# A minibinder interface on 8046_t:CDS:1 from Glomeromycetes

An arginine on a short helix stood out at the binding site of 8046_t:CDS:1, a Glomeromycetes protein, where several acidic side chains of a 94-residue minibinder converged on it. Beside it lay a glycine-rich loop, strands bearing nonpolar side chains and, farther along, a helix with exposed isoleucines. All structures and changes in binding described here came from computation, not measurement.

Target sequence (possibly one domain of the protein): MNNSTTSVSTSSVAKGNEFEAKVLKTLRNMNIDCQRVRELEAHRGRRLSGGDGGVDIFGNHDEYLILVQCKNYTTAKVGVGEIDAFEGVMSRYPRNTTIGIFISSAKDGYSRPAIARGELSKYNMLLTNMLDMCQDIPGYLSRKLKDDSVAEKSRKIEEIILALDQDQKRKIEALEEKIATM

Starting binder: MDKFDKIIEKLDKIERKLERRERSRERNPDLNLDIFADQFEAFDDLSELLKNASIKELIEYALEILQRFKPKNPFFRHALKQIVEHILDKAEEK

This is the structural model for those sequences.
């Protein structure tokens, strides 16, 4: 007698949790200091993000924030909509120092439009898979450390910070001069 | 207390936990989980605050972070960078 509500869904969830755990171990072996978001939620006894579900693993590597989404699809491919949703999650973090990693279980786990969307993203996004991630992730991190445009944008941000400090001084000085002429 | 003040309190808590972790020679899994959870929550709260903030509000937030915190704290640097990126985006739209 079949229980139509439990057998397939329970198996898919259990396999997804196992895949996520394997990804976590693999990332830690690459010296990425990271945690499963579900472990953070269990530690706090509550949901930490308002149900957007877009980050499975959260971490740090050097000056980068690392966001990871895992998909353990057996027959389906990751589509453009899932890439768009991941971009929405990444928008909560600084673009220049945040790397989003999407990891499929299958080597050919992405539709062609999803690959194109990831490549054209304004966010630092890597689409990879369980078989290639040990080559792809260290290579991507190394290239980002050498990227001149990241260094240039960081310098521009520091220049704006310095200008904000100077503008605050000018506002205070203008107020003091105005008071003194009364 | 407004939403920005609550985010600043979370960033202060993260800074104190990072200092405790740096002083401790032993690994503390619960402290690490607290740090990651606080960091995750702080960025979620910050993202919601910044969504509709004006350029003037963004400048005020950036100045308050600069006045309160030393630049060596990586989490305050990340928060500051996100605020400045919103300023840059709005400036480029005009």
């Amino acid at each position: 007698m079949n229980n139509s509500t439990t057998s397939v869904s329970t198996s898919s969830v259990a396999k997804g949790n196992e895949f996520e755990a394997k990804v976590l171990k693999t990332l830690r072996n690459m010296n990425i200091d990271c945690q499963r978001v579900r472990e953070l939620e269990a530690h706090r006894g509550r949901r930490l993000s308002g149900g957007d579900g877009g980050v499975d693993i959260f971490g740090n590597h050097d000056e980068y924030l690392i966001l990871v989404q895992c998909k353990n699809y057996t027959t389906a491919k990751v589509g453009v909509g899932e890439i768009d949703a991941f971009e929405g999650v990444m928008s909560r973090y600084p673009r220049n120092t945040t790397i989003g990693i999407f990891i499929s279980s299958a080597k050919d786990g992405y539709s062609r439009p999803a690959i194109a969307r990831g490549e054209l993203s304004k966010y630092n996004m890597l689409l990879t898979n369980m078989l290639d991630m040990c080559q792809d992730i260290p290579g991507y991190l190394s290239r980002k450390l050498k990227d001149d445009s990241v260094a240039e944008k960081s310098r521009k941000i520091e220049e704006i910070i310095l200008a904000l400090d100077q503008d605050q001084k000018r506002k205070i000085e203008a107020l003091e001069e105005k008071i003194a002429t009364m | 207390m407004d939403k920005f003040d609550k985010i600043i309190e979370k960033l202060d808590k993260i800074e104190r936990k990072l200092e405790r972790r740096e002083r401790s020679r032993e690994r503390n899994p619960d402290l690490n989980l607290d740090i990651f959870a606080d960091q995750f929550e702080a960025f979620d709260d910050l993202s919601e605050l910044l969504k509709n903030a004006s350029i003037k509000e963004l400048i005020e937030y950036a100045l308050e972070i600069l006045q309160r915190f030393k630049p060596k704290n990586p989490f305050f640097r990340h928060a500051l960078k996100q605020i400045v990126e919103h300023i840059l985006d709005k400036a480029e739209e005009k």

Binder helix 2 ran past the arginine, target Arg44, and across the strands, while helices 3 and 4 met the isoleucine-bearing helix. Each mutant was compared with the parent, meaning the best design up to that point. Mutations always refer to the binder.

## Helix 2 and the surface around target Arg44

The Q39I/F40K mutant was predicted to bind about as tightly as the parent, which was retained. Both mutations lay in helix 2, and Ile39 rested on target Phe58 as the glutamine had. Phe40 had covered target Val37, Leu48, Ser49, Val55 and Phe58. In a shifted pose, Lys40 still touched Val37 and Phe58 and hydrogen-bonded to the Leu48 backbone, so its long aliphatic stem may have partly replaced the ring.

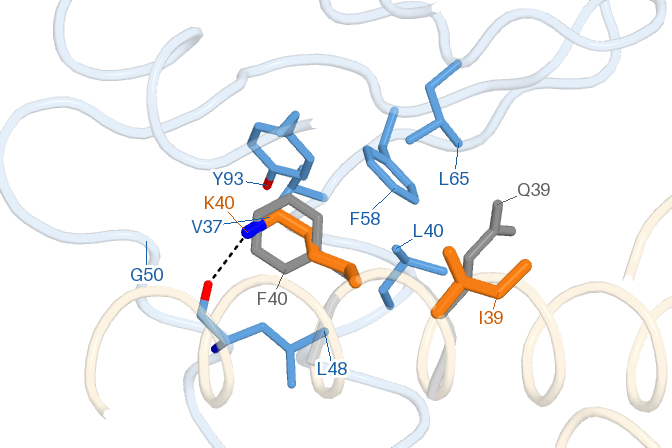
F40K and Q39I near target Val37, Leu48 and Phe58, with old side chains in gray, new ones in orange and target residues in blue. In every panel, a dashed line is a polar contact in that particular model; the text goes by what most predictions agree on, which may be fewer bonds.

D34Q with L88M was predicted to bind more weakly. Binder Asp34 had hydrogen-bonded to target His43 and held Arg44 through a salt bridge and a backbone hydrogen bond, whereas the neutral glutamine only grazed them. In helix 4, Met88 lost the leucine's packing against target Ile160. Either loss could have accounted for the result.

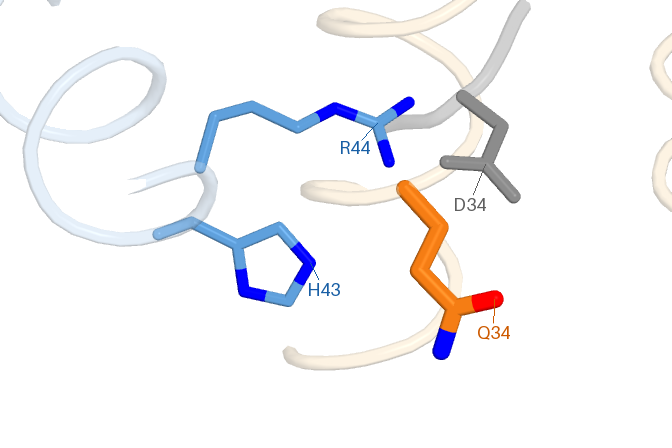
D34Q beside target His43 and Arg44.

Weaker binding was also predicted for F40S/F43E. Ser40 hydrogen-bonded to target Arg44 but gave up the ring's broad packing, and the pose moved. Binder Phe43 had lain against target Leu65, Tyr93 and Pro94, and Glu43 reached only the leucine and proline. A small polar group and a carboxylate were probably poor covers for these largely nonpolar patches.

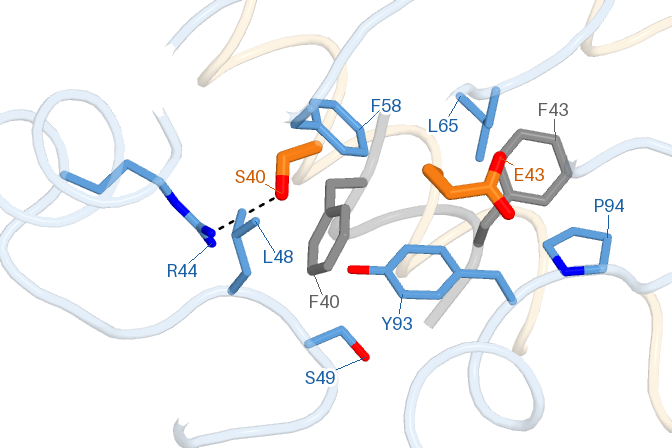
F40S and F43E with target Arg44, Leu48, Phe58, Leu65, Tyr93 and Pro94.

The E41D/E85R mutant was predicted to bind much more weakly. Asp41 kept the glutamate's salt bridges to target Arg44 and Arg46 but, being one carbon shorter, no longer packed on Leu48. In helix 4, Glu85 had rested on target Pro94 and Arg95 and hydrogen-bonded to the backbone of Arg95 and Asn96; Arg85 merely brushed Asn96. The pose shifted, and binder Phe40 and Phe43 both lost some packing.

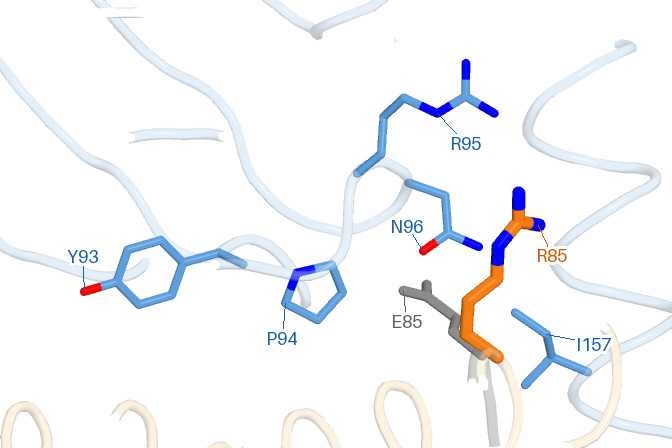
E85R beside target Pro94, Arg95 and Asn96.

For D44N/E85K, predicted binding was essentially unchanged, and the parent was kept. Binder Asp44 had formed a salt bridge with target Arg92, while Asn44 lay against Ser49 and Gly50 and hydrogen-bonded to Tyr93. Lys85 lost the glutamate's contacts and scarcely reached target Ser91. The old contacts were therefore either dispensable or offset by new ones, including hydrogen bonds from binder Glu41 and Asp45 to target Ser49.

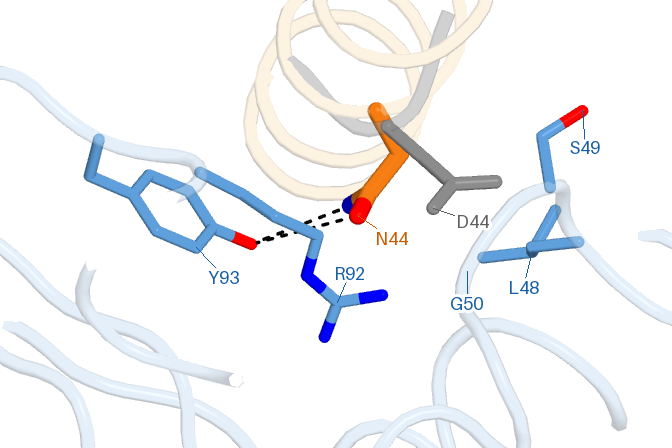
D44N with target Ser49, Gly50, Arg92 and Tyr93.

E41Y combined with E85K was predicted to bind far more weakly. Tyr41 packed along target Arg44, Arg46, Arg47 and Leu48 and hydrogen-bonded to the Arg46 backbone, but could not replace the salt bridges. Lys85 again made little contact, and the pose changed. Since E85K had been tolerated alongside D44N, the loss of charge or added bulk at binder position 41 was the likelier cause, although the differing partner mutations left this uncertain.

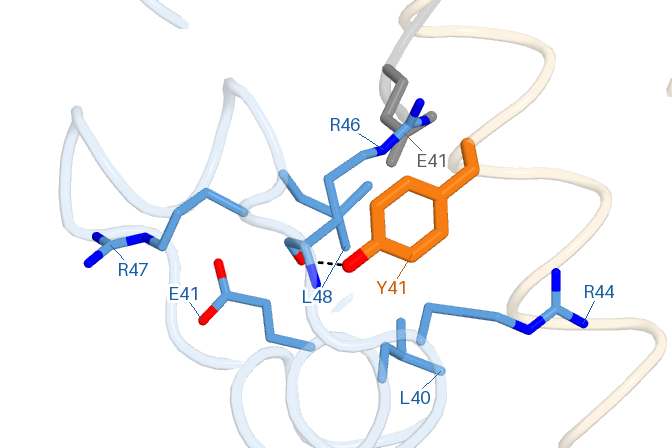
E41Y among target Arg44, Arg46, Arg47 and Leu48.

Shortening two helix 2 side chains, in E41S/F43A, gave a mutant predicted to bind more weakly. Ser41 made no lasting contact where glutamate had bridged two target arginines. Ala43 still touched target Leu65 but not Tyr93 or Pro94. The binder settled differently, having lost both charge pairing and nonpolar coverage.

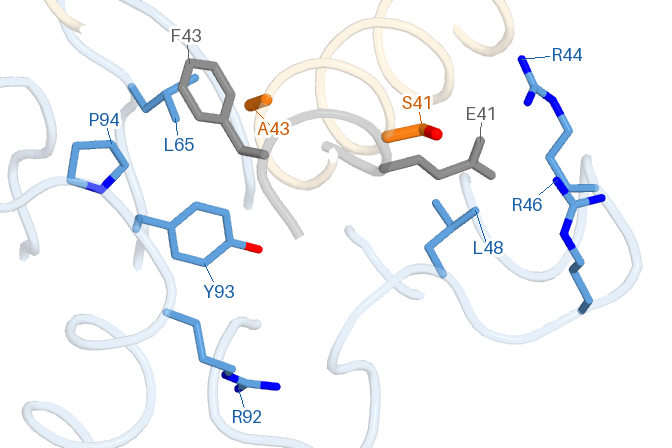
F43A and E41S with target Arg44, Arg46, Leu48, Leu65, Tyr93 and Pro94.

## Helix 2 and the loops at target Ser49 and Arg92

The D30S/D44G mutant was predicted to bind more tightly and became the parent. Ser30 only skimmed target His43, on which the aspartate had packed, and Gly44 gave up the salt bridge to target Arg92. These losses did not explain the gain. Elsewhere, binder Ala37 reached target Leu48, Lys81 reached Ile157, and Glu41 lost its Arg44 salt bridge while gaining a hydrogen bond to the Ser49 backbone. Removing a side chain may have let helix 2 settle against that loop.

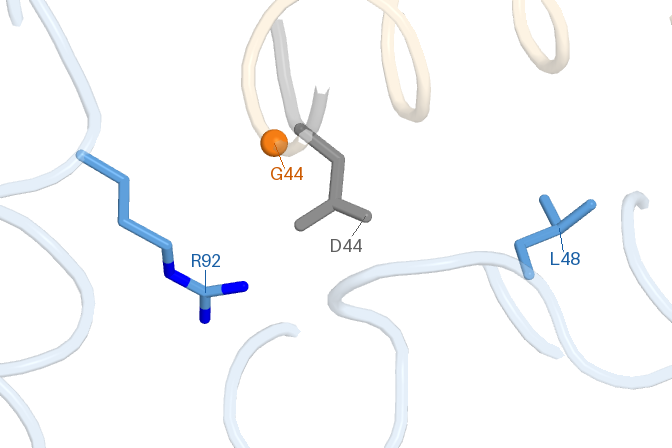
D44G with target Leu48 and Arg92.

Much weaker binding was predicted for A37E/E41Y. Binder Ala37 had sat against target Arg44 and Leu48; Glu37 formed a salt bridge with the arginine but left the leucine. Tyr41 exchanged the glutamate's contacts with target Arg46, Leu48 and Ser49 for packing and a hydrogen bond on Arg44. The pose shifted and binder Asp34 lost its hold on that arginine, suggesting that the larger side chains displaced an established network.

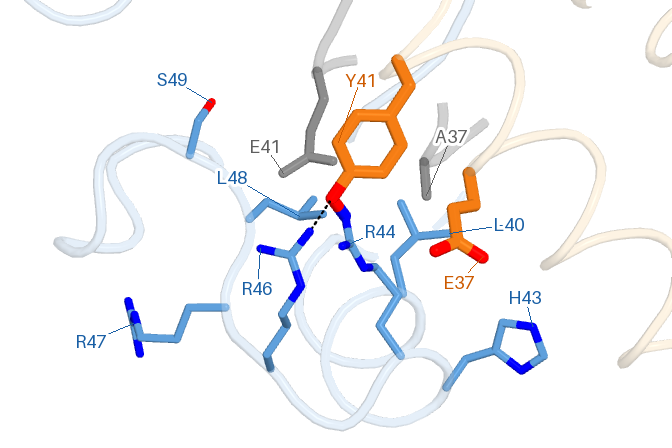
E41Y and A37E near target Arg44, Arg46, Leu48 and Ser49.

A37M/R77L was likewise predicted to bind much more weakly. Met37 added target Leu40 and Arg46 to the alanine's contacts, yet binder Phe40 came away from target Gly50 and Gly51, and Glu41 lost its hydrogen bond to Ser49. In helix 4, Leu77 had no stable partner, while the arginine had only grazed target Glu63. Crowding at binder position 37 was a plausible cause, though it was not tested alone.

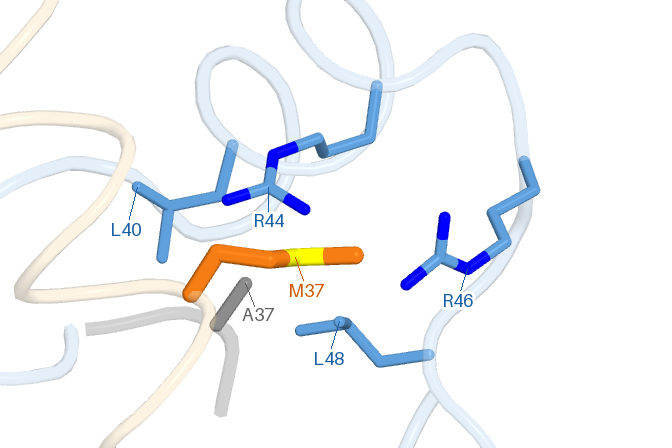
A37M among target Leu40, Arg44, Arg46 and Leu48.

With S47E and I87V, the binder was predicted to bind more weakly. In helix 2, Glu47 extended the serine's contact with target Arg92 to Tyr93 and Pro94 but formed no salt bridge. Neither isoleucine nor valine at position 87, in helix 4, steadily touched the target. Binder Gln82 and Glu85 lost contacts with the same Arg92–Pro94 stretch, so the glutamate may have intruded on helix 4's footing.

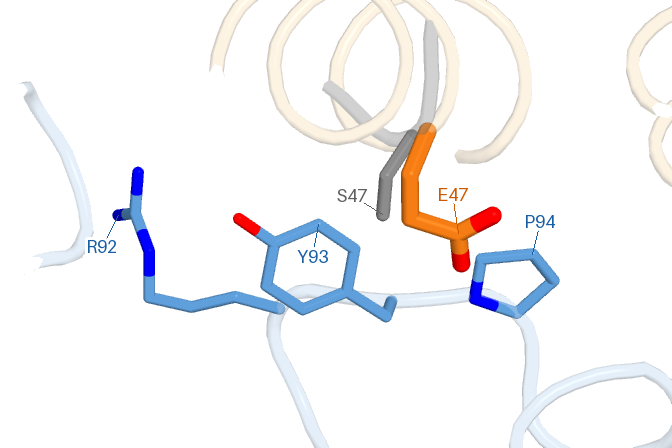
S47E beside target Arg92, Tyr93 and Pro94, with the old binder superposed on the new pose.

The D38E/Q39K mutant was predicted to bind far more weakly. Glu38 preserved the aspartate's salt bridge to target Arg44, and Lys39 stayed on Phe58 while adding a hydrogen bond to Asn60. Binder His78 and Gln82 lost packing on target Tyr64 and Tyr93, respectively, but the contacts offered no clear reason for so large a decline.

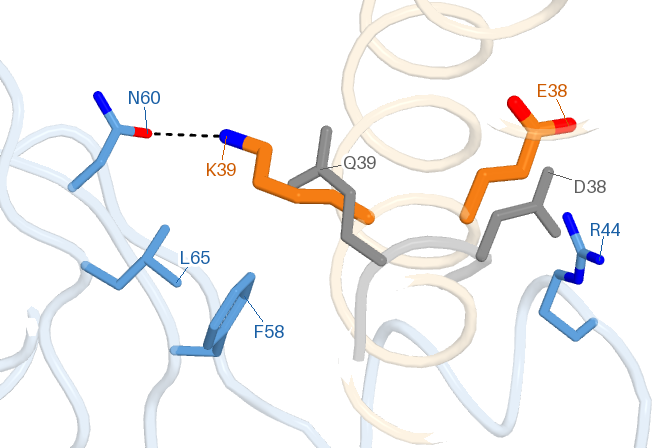
Q39K and D38E with target Arg44, Phe58 and Asn60.

## Helix 4 and the neighboring target helix and loops

R77Y/I87L was predicted to bind more tightly and was carried forward as the parent. Where binder Arg77 had hardly reached target Glu63, Tyr77 packed against Thr97, Val150, Lys153, Ser154 and Ile157. Leu87 touched target Leu164, whereas the isoleucine had lacked a steady partner. Binder helix 3 also rearranged its contacts, with Ala62 and Leu63 meeting target Ile161. Better coverage of the target helix probably helped, but the two contributions could not be separated.

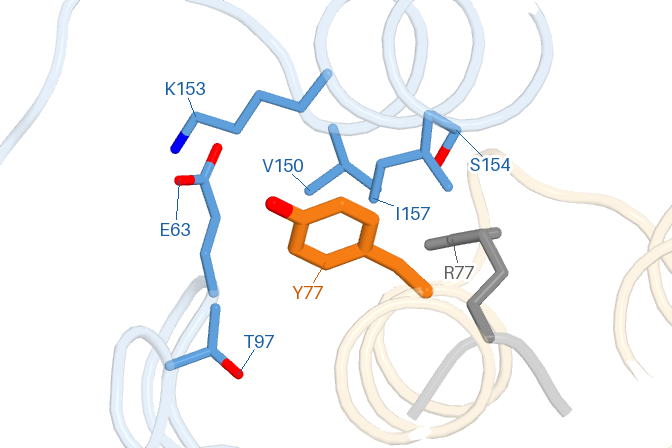
R77Y with target Glu63, Thr97, Val150, Lys153, Ser154 and Ile157.

For F40N/E85Y, the prediction was much weaker binding. Binder Phe40 had spanned target Val37, Leu48, Gly50, Gly51, Val55 and Phe58; Asn40 touched only Ser49, whose backbone it hydrogen-bonded, and Phe58. Tyr85 lay on target Asn96 and Thr97 without the glutamate's hydrogen bonds to the loop backbone. As with serine, a short polar residue at binder position 40 seemed to leave the nonpolar patch poorly filled.

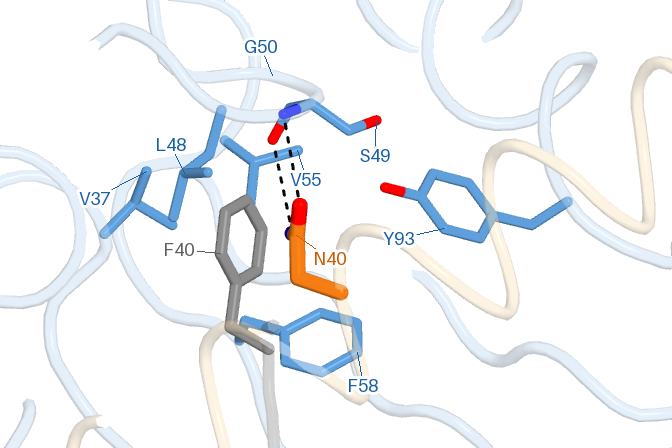
F40N with target Val37, Leu48, Ser49, Val55 and Phe58.

The Q67N/H78K mutant was predicted to bind more tightly and replaced the parent. In helix 3, Asn67 lightly touched target Leu164 and Gln168, where the glutamine no longer had a stable contact. His78 had hydrogen-bonded to target Thr97 and the Glu63 backbone and packed on Tyr64, Leu65 and Thr97. Lys78 instead lay along Asp62, Glu63 and Tyr64, hydrogen-bonding to Asn60 and the backbone of Asp62 and Tyr64. Its flexible, positively charged side chain plausibly suited this acidic turn. The pose also shifted, with binder Gln39 bonding to target Asn60 and Glu41 regaining Arg44.

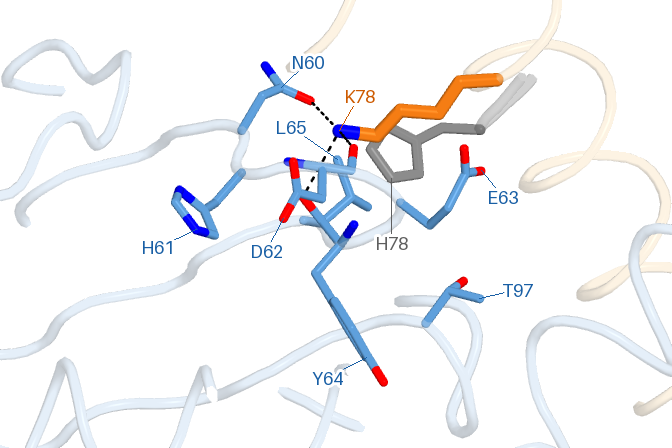
H78K beside target Asn60, Asp62, Glu63, Tyr64 and Thr97.

## The assembled interface

This last mutant was the best design overall, carrying D30S, D44G, Q67N, R77Y, H78K and I87L. It was predicted to bind far more tightly than the starting binder, with a confidently modelled interface.

Final binder: MDKFDKIIEKLDKIERKLERRERSRERNPSLNLDIFADQFEAFGDLSELLKNASIKELIEYALEILNRFKPKNPFFYKALKQIVEHLLDKAEEK

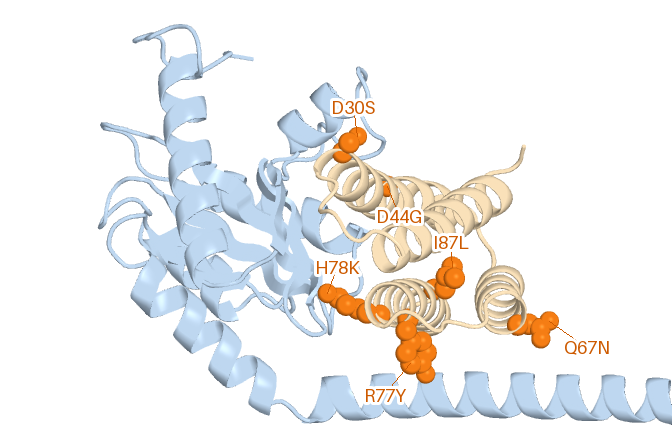
The final complex, with the target in pale blue, the binder in pale orange and side chains that differ from the start as orange spheres.

Because mutations came in pairs, preferences at single positions remained inferences. The predictions favored an acidic cluster of binder Asp34, Asp38 and Glu41 around target Arg44, with Glu41 also reaching Arg46 and the Leu48–Ser49 loop. They favored a small residue at binder position 37 and phenylalanines at 40 and 43, over the target's Val37/Val55/Phe58 and Leu65/Tyr93/Pro94 patches. Binder position 44 needed no salt bridge and did well as glycine.

On binder helix 4, the predictions favored Lys78 at the target's acidic turn and Tyr77, introduced with Leu87, against the target helix. In the final pose Tyr77 had moved to target Ile161 and Leu87 had no steady contact, so their exact partners were less certain. The changes to avoid, on these predictions, were replacing binder Glu41, enlarging position 37, putting short polar residues at 40, removing the ring at 43, and combining D38E with Q39K.